The surface this antibody covers is mostly helical and rich in charge. One stretch presents glutamates and an aspartate, while another presents a run of lysines around a histidine, a glutamine and an isoleucine. Both belong to a transcriptional regulator from Campylobacterales, possibly just one domain of it.

Target: MQYLDCSKTQNIVKSTCQELGITQKELAEQLDVPQSTVSGWAKGDIPKMTKLALELMLENKSLKHKLQIFKEAHKIASEL

Starting antibody Fv: VH: EVQLVESGGGLVQPGGSLRLSCAASGFSISKADLHWVRQAPGKGLEWVAYISDGSIVTYYADSVKGRFTISADTSKNTAYLQMNSLRAEDTAVYYCARELQIIFSSVLRYWGQGTLVTVSS VL: DIQMTQSPSSLSASVGDRVTITCRASQSIDNLLAWYQQKPGKAPKLLIYSASRLQSGVPSRFSGSRSGTDFTLTISSLQPEDFATYYCQQSRSDLWTFGQGTKVEIK

In silico complex, binder last:
């Protein structure tokens, strides 16, 4: 069963919500779009630019996290 | 569905200590940015403290730095504000608030109802 | 620290009036400004984010604008339920700050 249900593991809407710790309603708020639009994306009808925007949101969270780690490390080092 | 409930407020003498709790439901605090904001009676809002997603960084207003500590306990889904060396000017309603990023703006989207801290002889 | 200066500190207006509240940042904050409404005994409520964008569920009589470091909240036709205190807040820096608030009283 090589191809069973691969679309669920690749649904960027669900993975974005899970990684950000938010609901699809909250994702709609973050993107300033109707909740029905996000529901449509979760069913697999996602525009290419929307997919890119979701990927950029995840990358932005990752970069913020790394920057916070760097800032704390620099603060500790400067106090030695 | 998202709820924040503050507790632990009360009357305390100057120089005393108090720990406030912010119990979260409907989301995991391990993936949330949380803030404390206070409001002295009849006064405006004052941002107090911040703890990041994953508790990586904390920031404090100058008025409380060195006296207050924000922390989180993921197992209890609860954040804390440890307040030491309390002064009369710390008298306020203390709100816990959850940050949400809307487009590129970070805002305080969800607030608790607050808990009153009175510092008085 | 970035200081947020609101004006006026208070105002009185009648139902139906156009009300304007201003907030000035001490340095550039781009459009990273939010407006909150607070009624007595209640927690603040988000009205406007990104300087000019209306939060879901907020009546369309509320609007926000930006000119450089000056920000404006406008209520186009004041209603009885708009009696509240309004705060601006910047999120540009790691140390967030609120304006001192503007109390709107209904005549």
């Amino acid at each position: 069963m090589q191809y069973l249900d691969c679309s669920k593991t690749q649904n960027i809407v669900k993975s974005t919500c899970q990684e950000l710790g938010i609901t699809q309603k909250e994702l709609a708020e973050q993107l300033d779009v109707p909740q029905s639009t996000v529901s449509g994306w979760a069913k697999g009808d996602i525009p290419k630019m929307t997919k890119l925007a979701l990927e950029l949101m995840l990358e932005n969270k990752s970069l913020k996290h790394k920057l916070q780690i760097f800032k704390e490390a620099h603060k500790i080092a400067s106090e030695l | 569905e998202v709820q924040l409930v503050e507790s632990g407020g009360g009357l305390v003498q100057p120089g005393g200590s108090l720990r406030l709790s912010c119990a979260a439901s409907g989301f995991s605090i391990s993936k949330a940015d949380l803030h404390w904001v206070r409001q002295a009676p009849g006064k405006g809002l004052e941002w107090v403290a911040y703890i990041s997603d994953g508790s990586i960084v904390t920031y404090y207003a100058d008025s409380v730095k060195g006296r207050f500590t924000i922390s989180a306990d993921t197992s209890k889904n609860t954040a804390y504000l440890q307040m030491n060396s309390l002064r009369a000017e710390d008298t306020a309603v203390y709100y816990c608030a959850r940050e949400l990023q809307i487009i590129f703006s970070s805002v305080l989207r969800y607030w608790g109802q607050g808990t009153l801290v009175t510092v008085s002889s | 620290d970035i200081q947020m200066t609101q004006s006026p500190s208070s105002l009185s207006a009648s139902v139906g009036d156009r009300v304007t509240i201003t907030c000035r940042a001490s340095q550039s904050i781009d459009n990273l400004l939010a407006w909150y409404q607070q009624k007595p005994g209640k927690a603040p409520k988000l009205l406007i984010y990104s300087a000019s964008r209306l939060q879901s569920g907020v009546p369309s009589r509320f609007s926000g604008s930006r000119s450089g470091t000056d920000f404006t909240l406008t209520i186009s036709s004041l209603q009885p339920e708009d009696f509240a205190t309004y705060y601006c807040q910047q999120s540009r820096s790691d140390l967030w700050t609120f304006g001192q608030g503007t109390k709107v009283e209904i005549k």

Every structure here is a model, and every verdict on binding reflects a predicted interface, with no experiment behind it. Binder residues are marked heavy or light, and numbering runs sequentially along each chain. Each variant is built on the baseline, meaning the best design so far.

At the start, heavy D33, heavy D53 and light D94 form salt bridges with target K64, K61 and K71, respectively. On the acidic stretch, heavy R98, heavy R109 and light R53 pair with target E26, E29 and D32.

The thing to know about heavy I56K with heavy I102D is that the pair greatly weakens the predicted interaction. Heavy I56, in CDR-H2, lies against target H65, Q68 and I69, while heavy I102, in CDR-H3, grazes target E29 and Q30. The variant cannot be placed reliably. Each swap puts a charge near target charges of the same sign, so repulsion is a plausible cause.

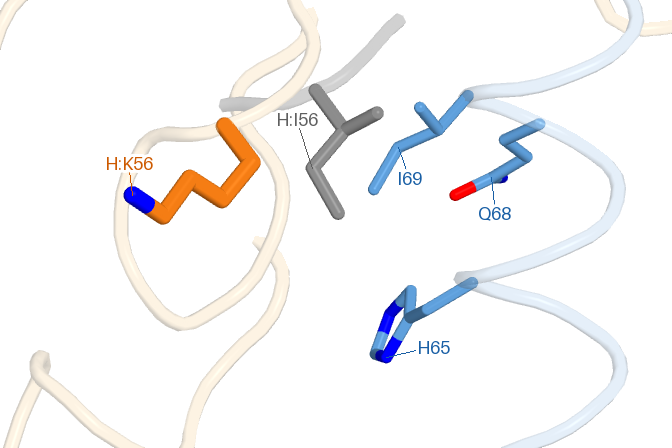
Heavy I56K beside target H65, Q68 and I69, with the old side chain gray, the new one orange and the target residues blue. In every panel, a dashed line is a polar contact in that particular model; a bond that most other predictions lack is treated as absent in the text.

Following heavy S52G and light R53K, the target is expected to be bound far worse than by the baseline. Heavy S52 only brushes target Q68, but light R53 makes the salt bridge to target D32. No dependable binding mode emerges after the swaps. Lysine keeps the charge yet may lack arginine's reach, and glycine may loosen CDR-H2.

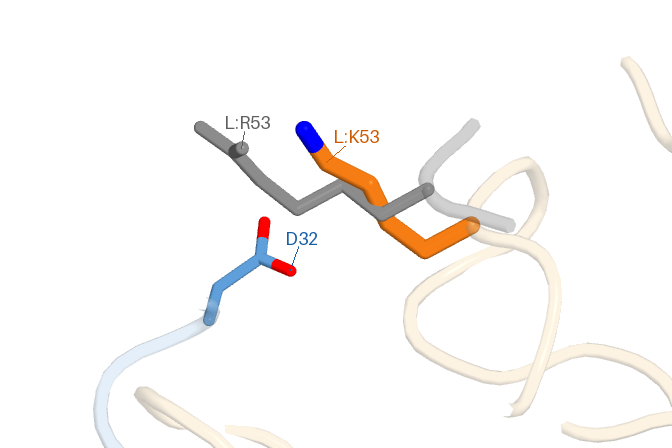
Light R53K next to target D32.

Heavy K31L, L100F and I102F leave the antibody a stronger predicted binder, and this variant becomes the baseline. Heavy L31 rests on target G21 as the lysine did, and heavy F102 just skims target E29. Heavy F100 extends the leucine's contact with target Q30 to E26 and E29, suggesting that a broad ring suits the carbon stems of these polar side chains, though the credit cannot be separated. Nearby, a backbone hydrogen bond to target Q30 appears at heavy Q101 as one disappears at heavy I103, and heavy I103 and Y110 lose some packing.

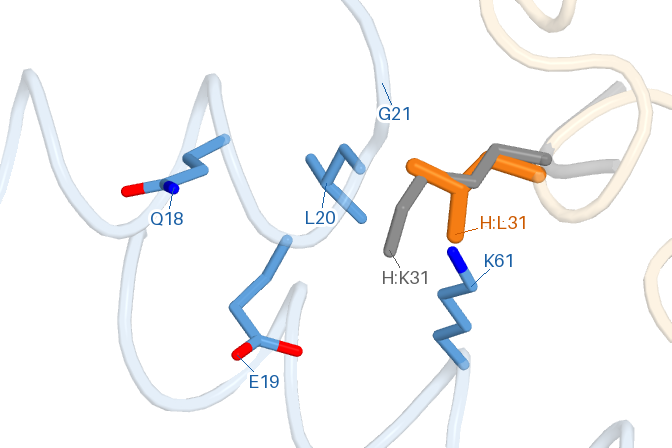
Heavy K31L with target Q18, E19, L20, G21 and K61.

The sequence containing heavy D53S and V57S binds far more loosely in the model. In the baseline, heavy D53 pairs with target K61 and hydrogen-bonds to target H65, while heavy V57 leans on target Q68. The serines make only glancing contact, probably because one lacks the charge and the other the bulk.

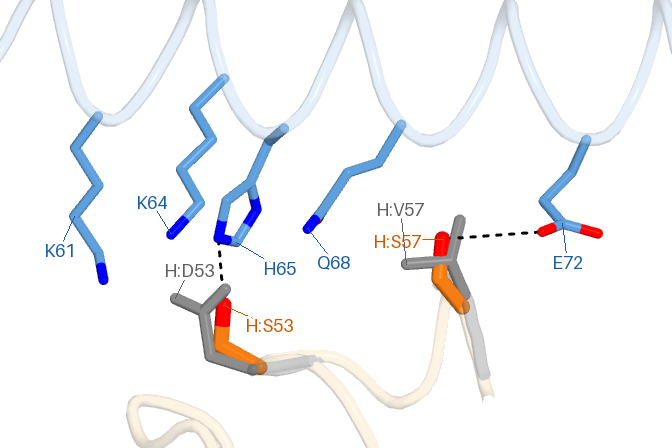
Heavy D53S and V57S facing target K61, K64, H65, Q68 and E72.

A quick pass on heavy I56T, heavy R98N and light D94S: they seem to hurt predicted binding badly. The original residues supply packing around target I69, a hydrogen bond to the backbone of target G21 and the salt bridge to target K71. The replacements yield no trustworthy complex, perhaps because separate footholds weaken at once.

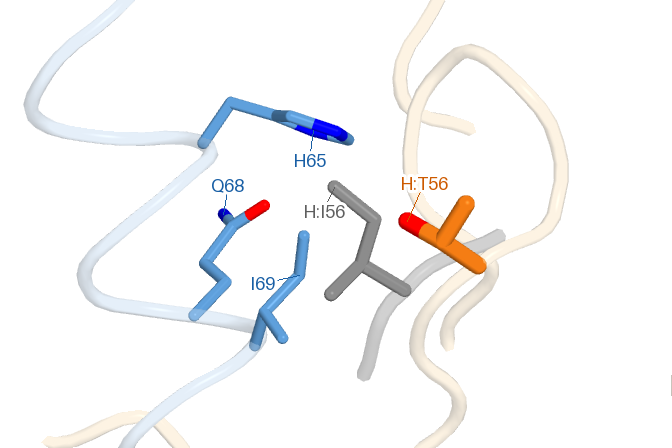
Heavy I56T with target H65, Q68 and I69.

What matters about heavy V57Y with heavy Q101I is that they strengthen the computed interaction, so both carry forward. Where valine met only target Q68, heavy Y57 spreads across target Q68, K71 and E72. Heavy I101 keeps the backbone hydrogen bond to target Q30, and new hydrogen bonds link heavy S52 to target Q68 and heavy T58 to target K75. The tyrosine's wider coverage of the helix looks like the likelier contributor.

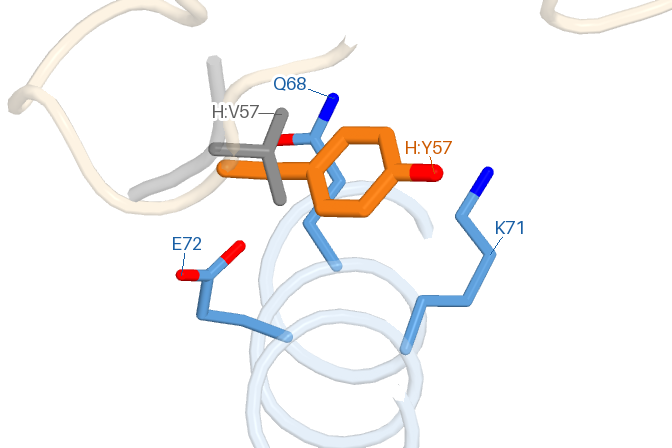
Heavy V57Y alongside target Q68, K71 and E72.

After heavy D53Y, Y57E and R98L, the target is predicted to be held far less well than by the baseline. The swaps remove the charged partners of target K61 and E26, and trade the newly added ring for an acid near target E72. The model finds no convincing placement, and any of these changes could be responsible.

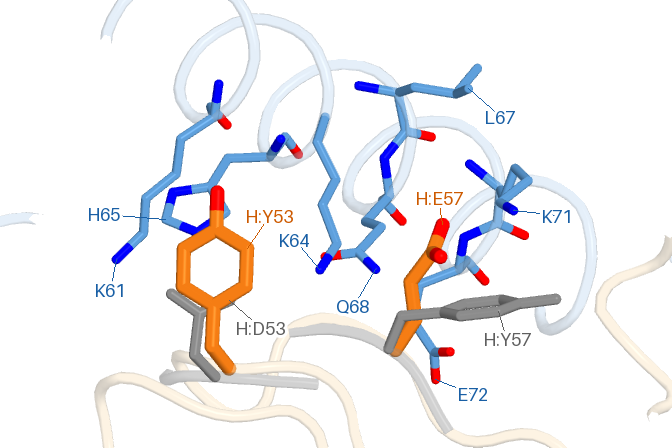
Heavy D53Y and Y57E laid onto the earlier design's pose, near target K61, H65, Q68, K71 and E72.

Heavy Y57G and light L95P make for a much weaker predicted binder. Glycine removes the side chain covering target Q68, K71 and E72. Light L95 has no lasting target contact, but proline could reshape the loop carrying light D94. With no reliable structure for the variant, both explanations are guesses.

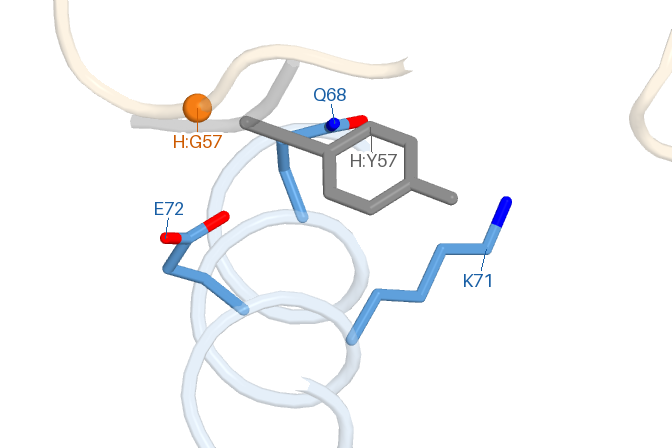
Heavy Y57G opposite target Q68, K71 and E72.

The variant carrying heavy F104G and light Q55L binds more tightly in the model and becomes the baseline. Light Q55 makes no consistent contact, whereas light L55 settles against target E29. Heavy position 104 has no steady contact before or after, so any effect there is probably indirect. Heavy F100, R109 and Y110 gain packing on target I22, E29 and E26, respectively, while heavy I101 loses its backbone hydrogen bond. CDR-H3 may be sitting more snugly.

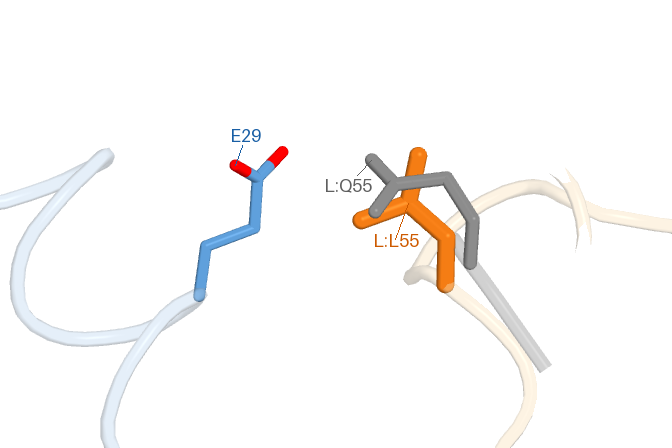
Light Q55L beside target E29.

In brief, heavy S52D with heavy I56V seems to hurt computed binding. Heavy D52 touches target Q68 without the serine's hydrogen bond. Heavy V56, a carbon smaller than isoleucine, keeps target I69 but loses H65 and Q68, hinting that reach matters here. Heavy R109 and light L55 also stop packing against target E29.

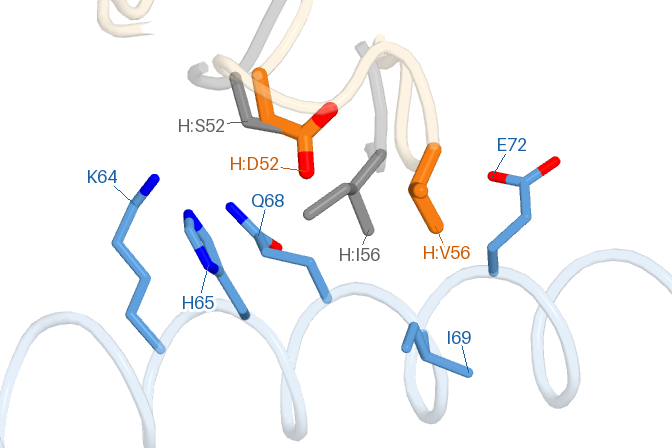
Heavy I56V and S52D among target K64, H65, Q68, I69 and E72.

The point about heavy R98L with light D94Y is that they sharply weaken the predicted interaction. Leucine's side chain cannot replace the arginine's hydrogen bond to the backbone of target G21, and tyrosine offers target K71 no negative charge. Those losses may explain why the variant has no well-defined binding position.

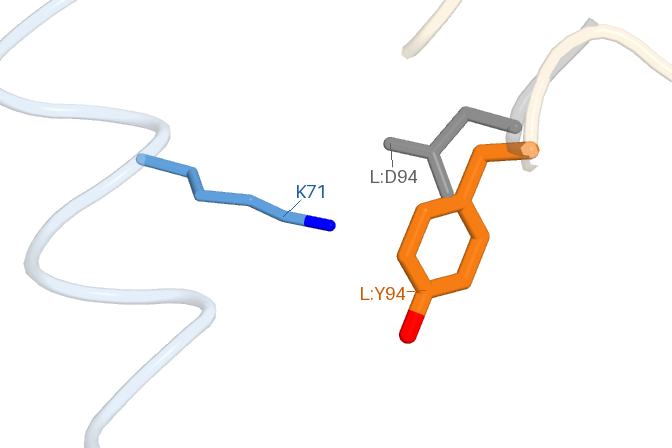
Light D94Y laid onto the earlier design's pose, next to target K71.

With heavy D53L, light R53E and light D94E, the target is expected to be bound much worse than by the baseline. All three positions make salt bridges, to target K61, D32 and K71. The first swap erases a charge, the second reverses one and the third extends one on a longer side chain. The resulting complex is too uncertain to read, but chemistry points to the first two.

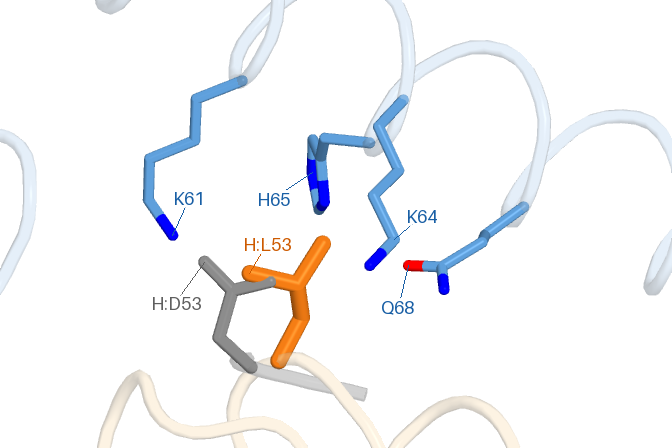
Heavy D53L with target K61, K64, H65 and Q68.

Heavy F100Y, heavy I101V and light L55W leave the antibody a weaker binder in the model. Heavy Y100 gains hydrogen bonds to target E29 and the backbone of E26 but loses target I22. Heavy V101 regains the backbone bond to target Q30, and light W55 still lies against target E29, where heavy R109 no longer packs. The added hydrogen bonds may not repay the lost packing.

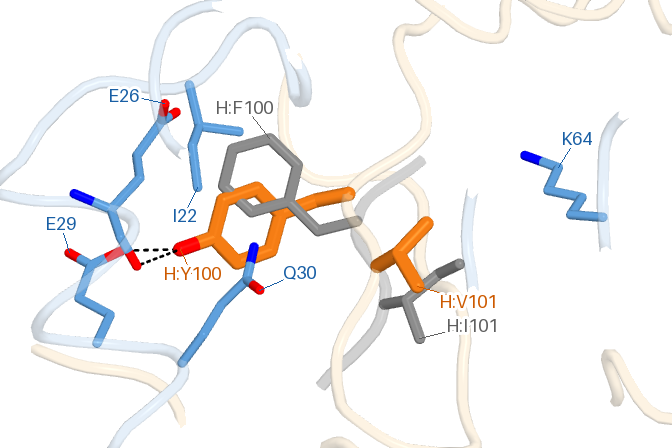
Heavy F100Y and I101V with target I22, E26, E29, Q30 and K64.

The sequence with heavy Y110T and light Y49L is predicted to bind more loosely. Heavy Y110 both hydrogen-bonds to and presses against target E26, while light Y49 grazes target E29 and D32. Neither smaller replacement keeps a steady contact. Light R53 picks up hydrogen bonds to the backbone of target E29 and Q30, apparently too little to compensate.

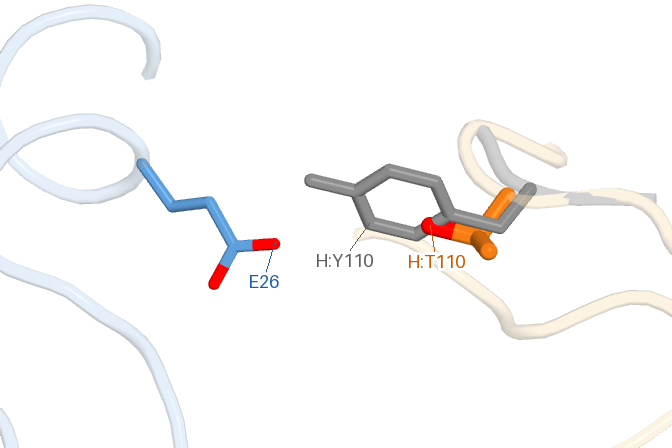
Heavy Y110T near target E26.

A quick look at heavy I56Y with light Y49L: the pair seems to hurt modelled binding. Heavy Y56 keeps target H65 and I69 but loses Q68, and light L49 again falls out of contact, although light R53 gains packing on target D32. The ring may fit less well than isoleucine, or the light swap may carry the cost.

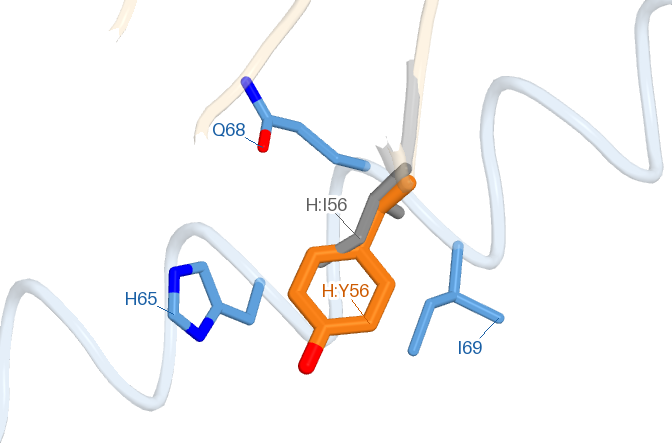
Heavy I56Y facing target H65, Q68 and I69.

The best design overall carries heavy K31L, V57Y, L100F, Q101I, I102F and F104G, plus light Q55L. Its interface is modelled with confidence, and it is predicted to bind far better than the start.

Final design: VH: EVQLVESGGGLVQPGGSLRLSCAASGFSISLADLHWVRQAPGKGLEWVAYISDGSIYTYYADSVKGRFTISADTSKNTAYLQMNSLRAEDTAVYYCAREFIFIGSSVLRYWGQGTLVTVSS VL: DIQMTQSPSSLSASVGDRVTITCRASQSIDNLLAWYQQKPGKAPKLLIYSASRLLSGVPSRFSGSRSGTDFTLTISSLQPEDFATYYCQQSRSDLWTFGQGTKVEIK

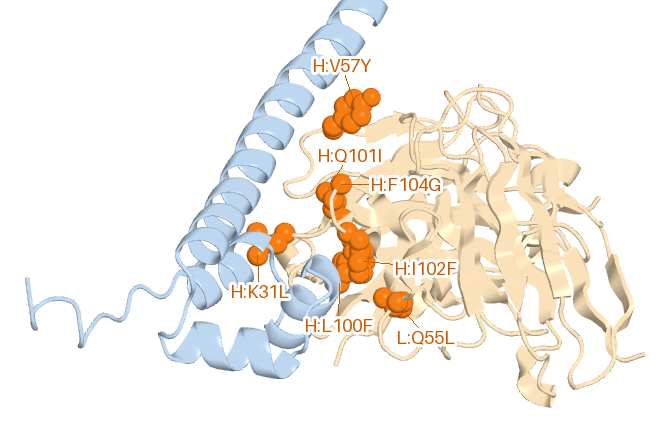
The whole final complex, with the target pale blue, the binder pale orange and side chains that differ from the start as orange spheres.

Because the swaps always come in groups, lessons about single positions are inferences. The predictions favor matched charges: acids at heavy 33, heavy 53 and light 94 for the target's lysines, and arginines at heavy 109 and light 53 for target E29 and D32. They also favor keeping the hydrogen bonds from heavy R98 to the backbone of target G21, from heavy Y50 and S52 to target Q68, and from heavy Y110 to target E26.

Around those anchors, they favor side chains that lie along the helices: isoleucine at heavy 56, tyrosine at heavy 57, phenylalanine at heavy 100 and leucine at light 55. They argue against removing or reversing the paired charges, shrinking the contacting side chains, and trading close packing for extra hydrogen bonds.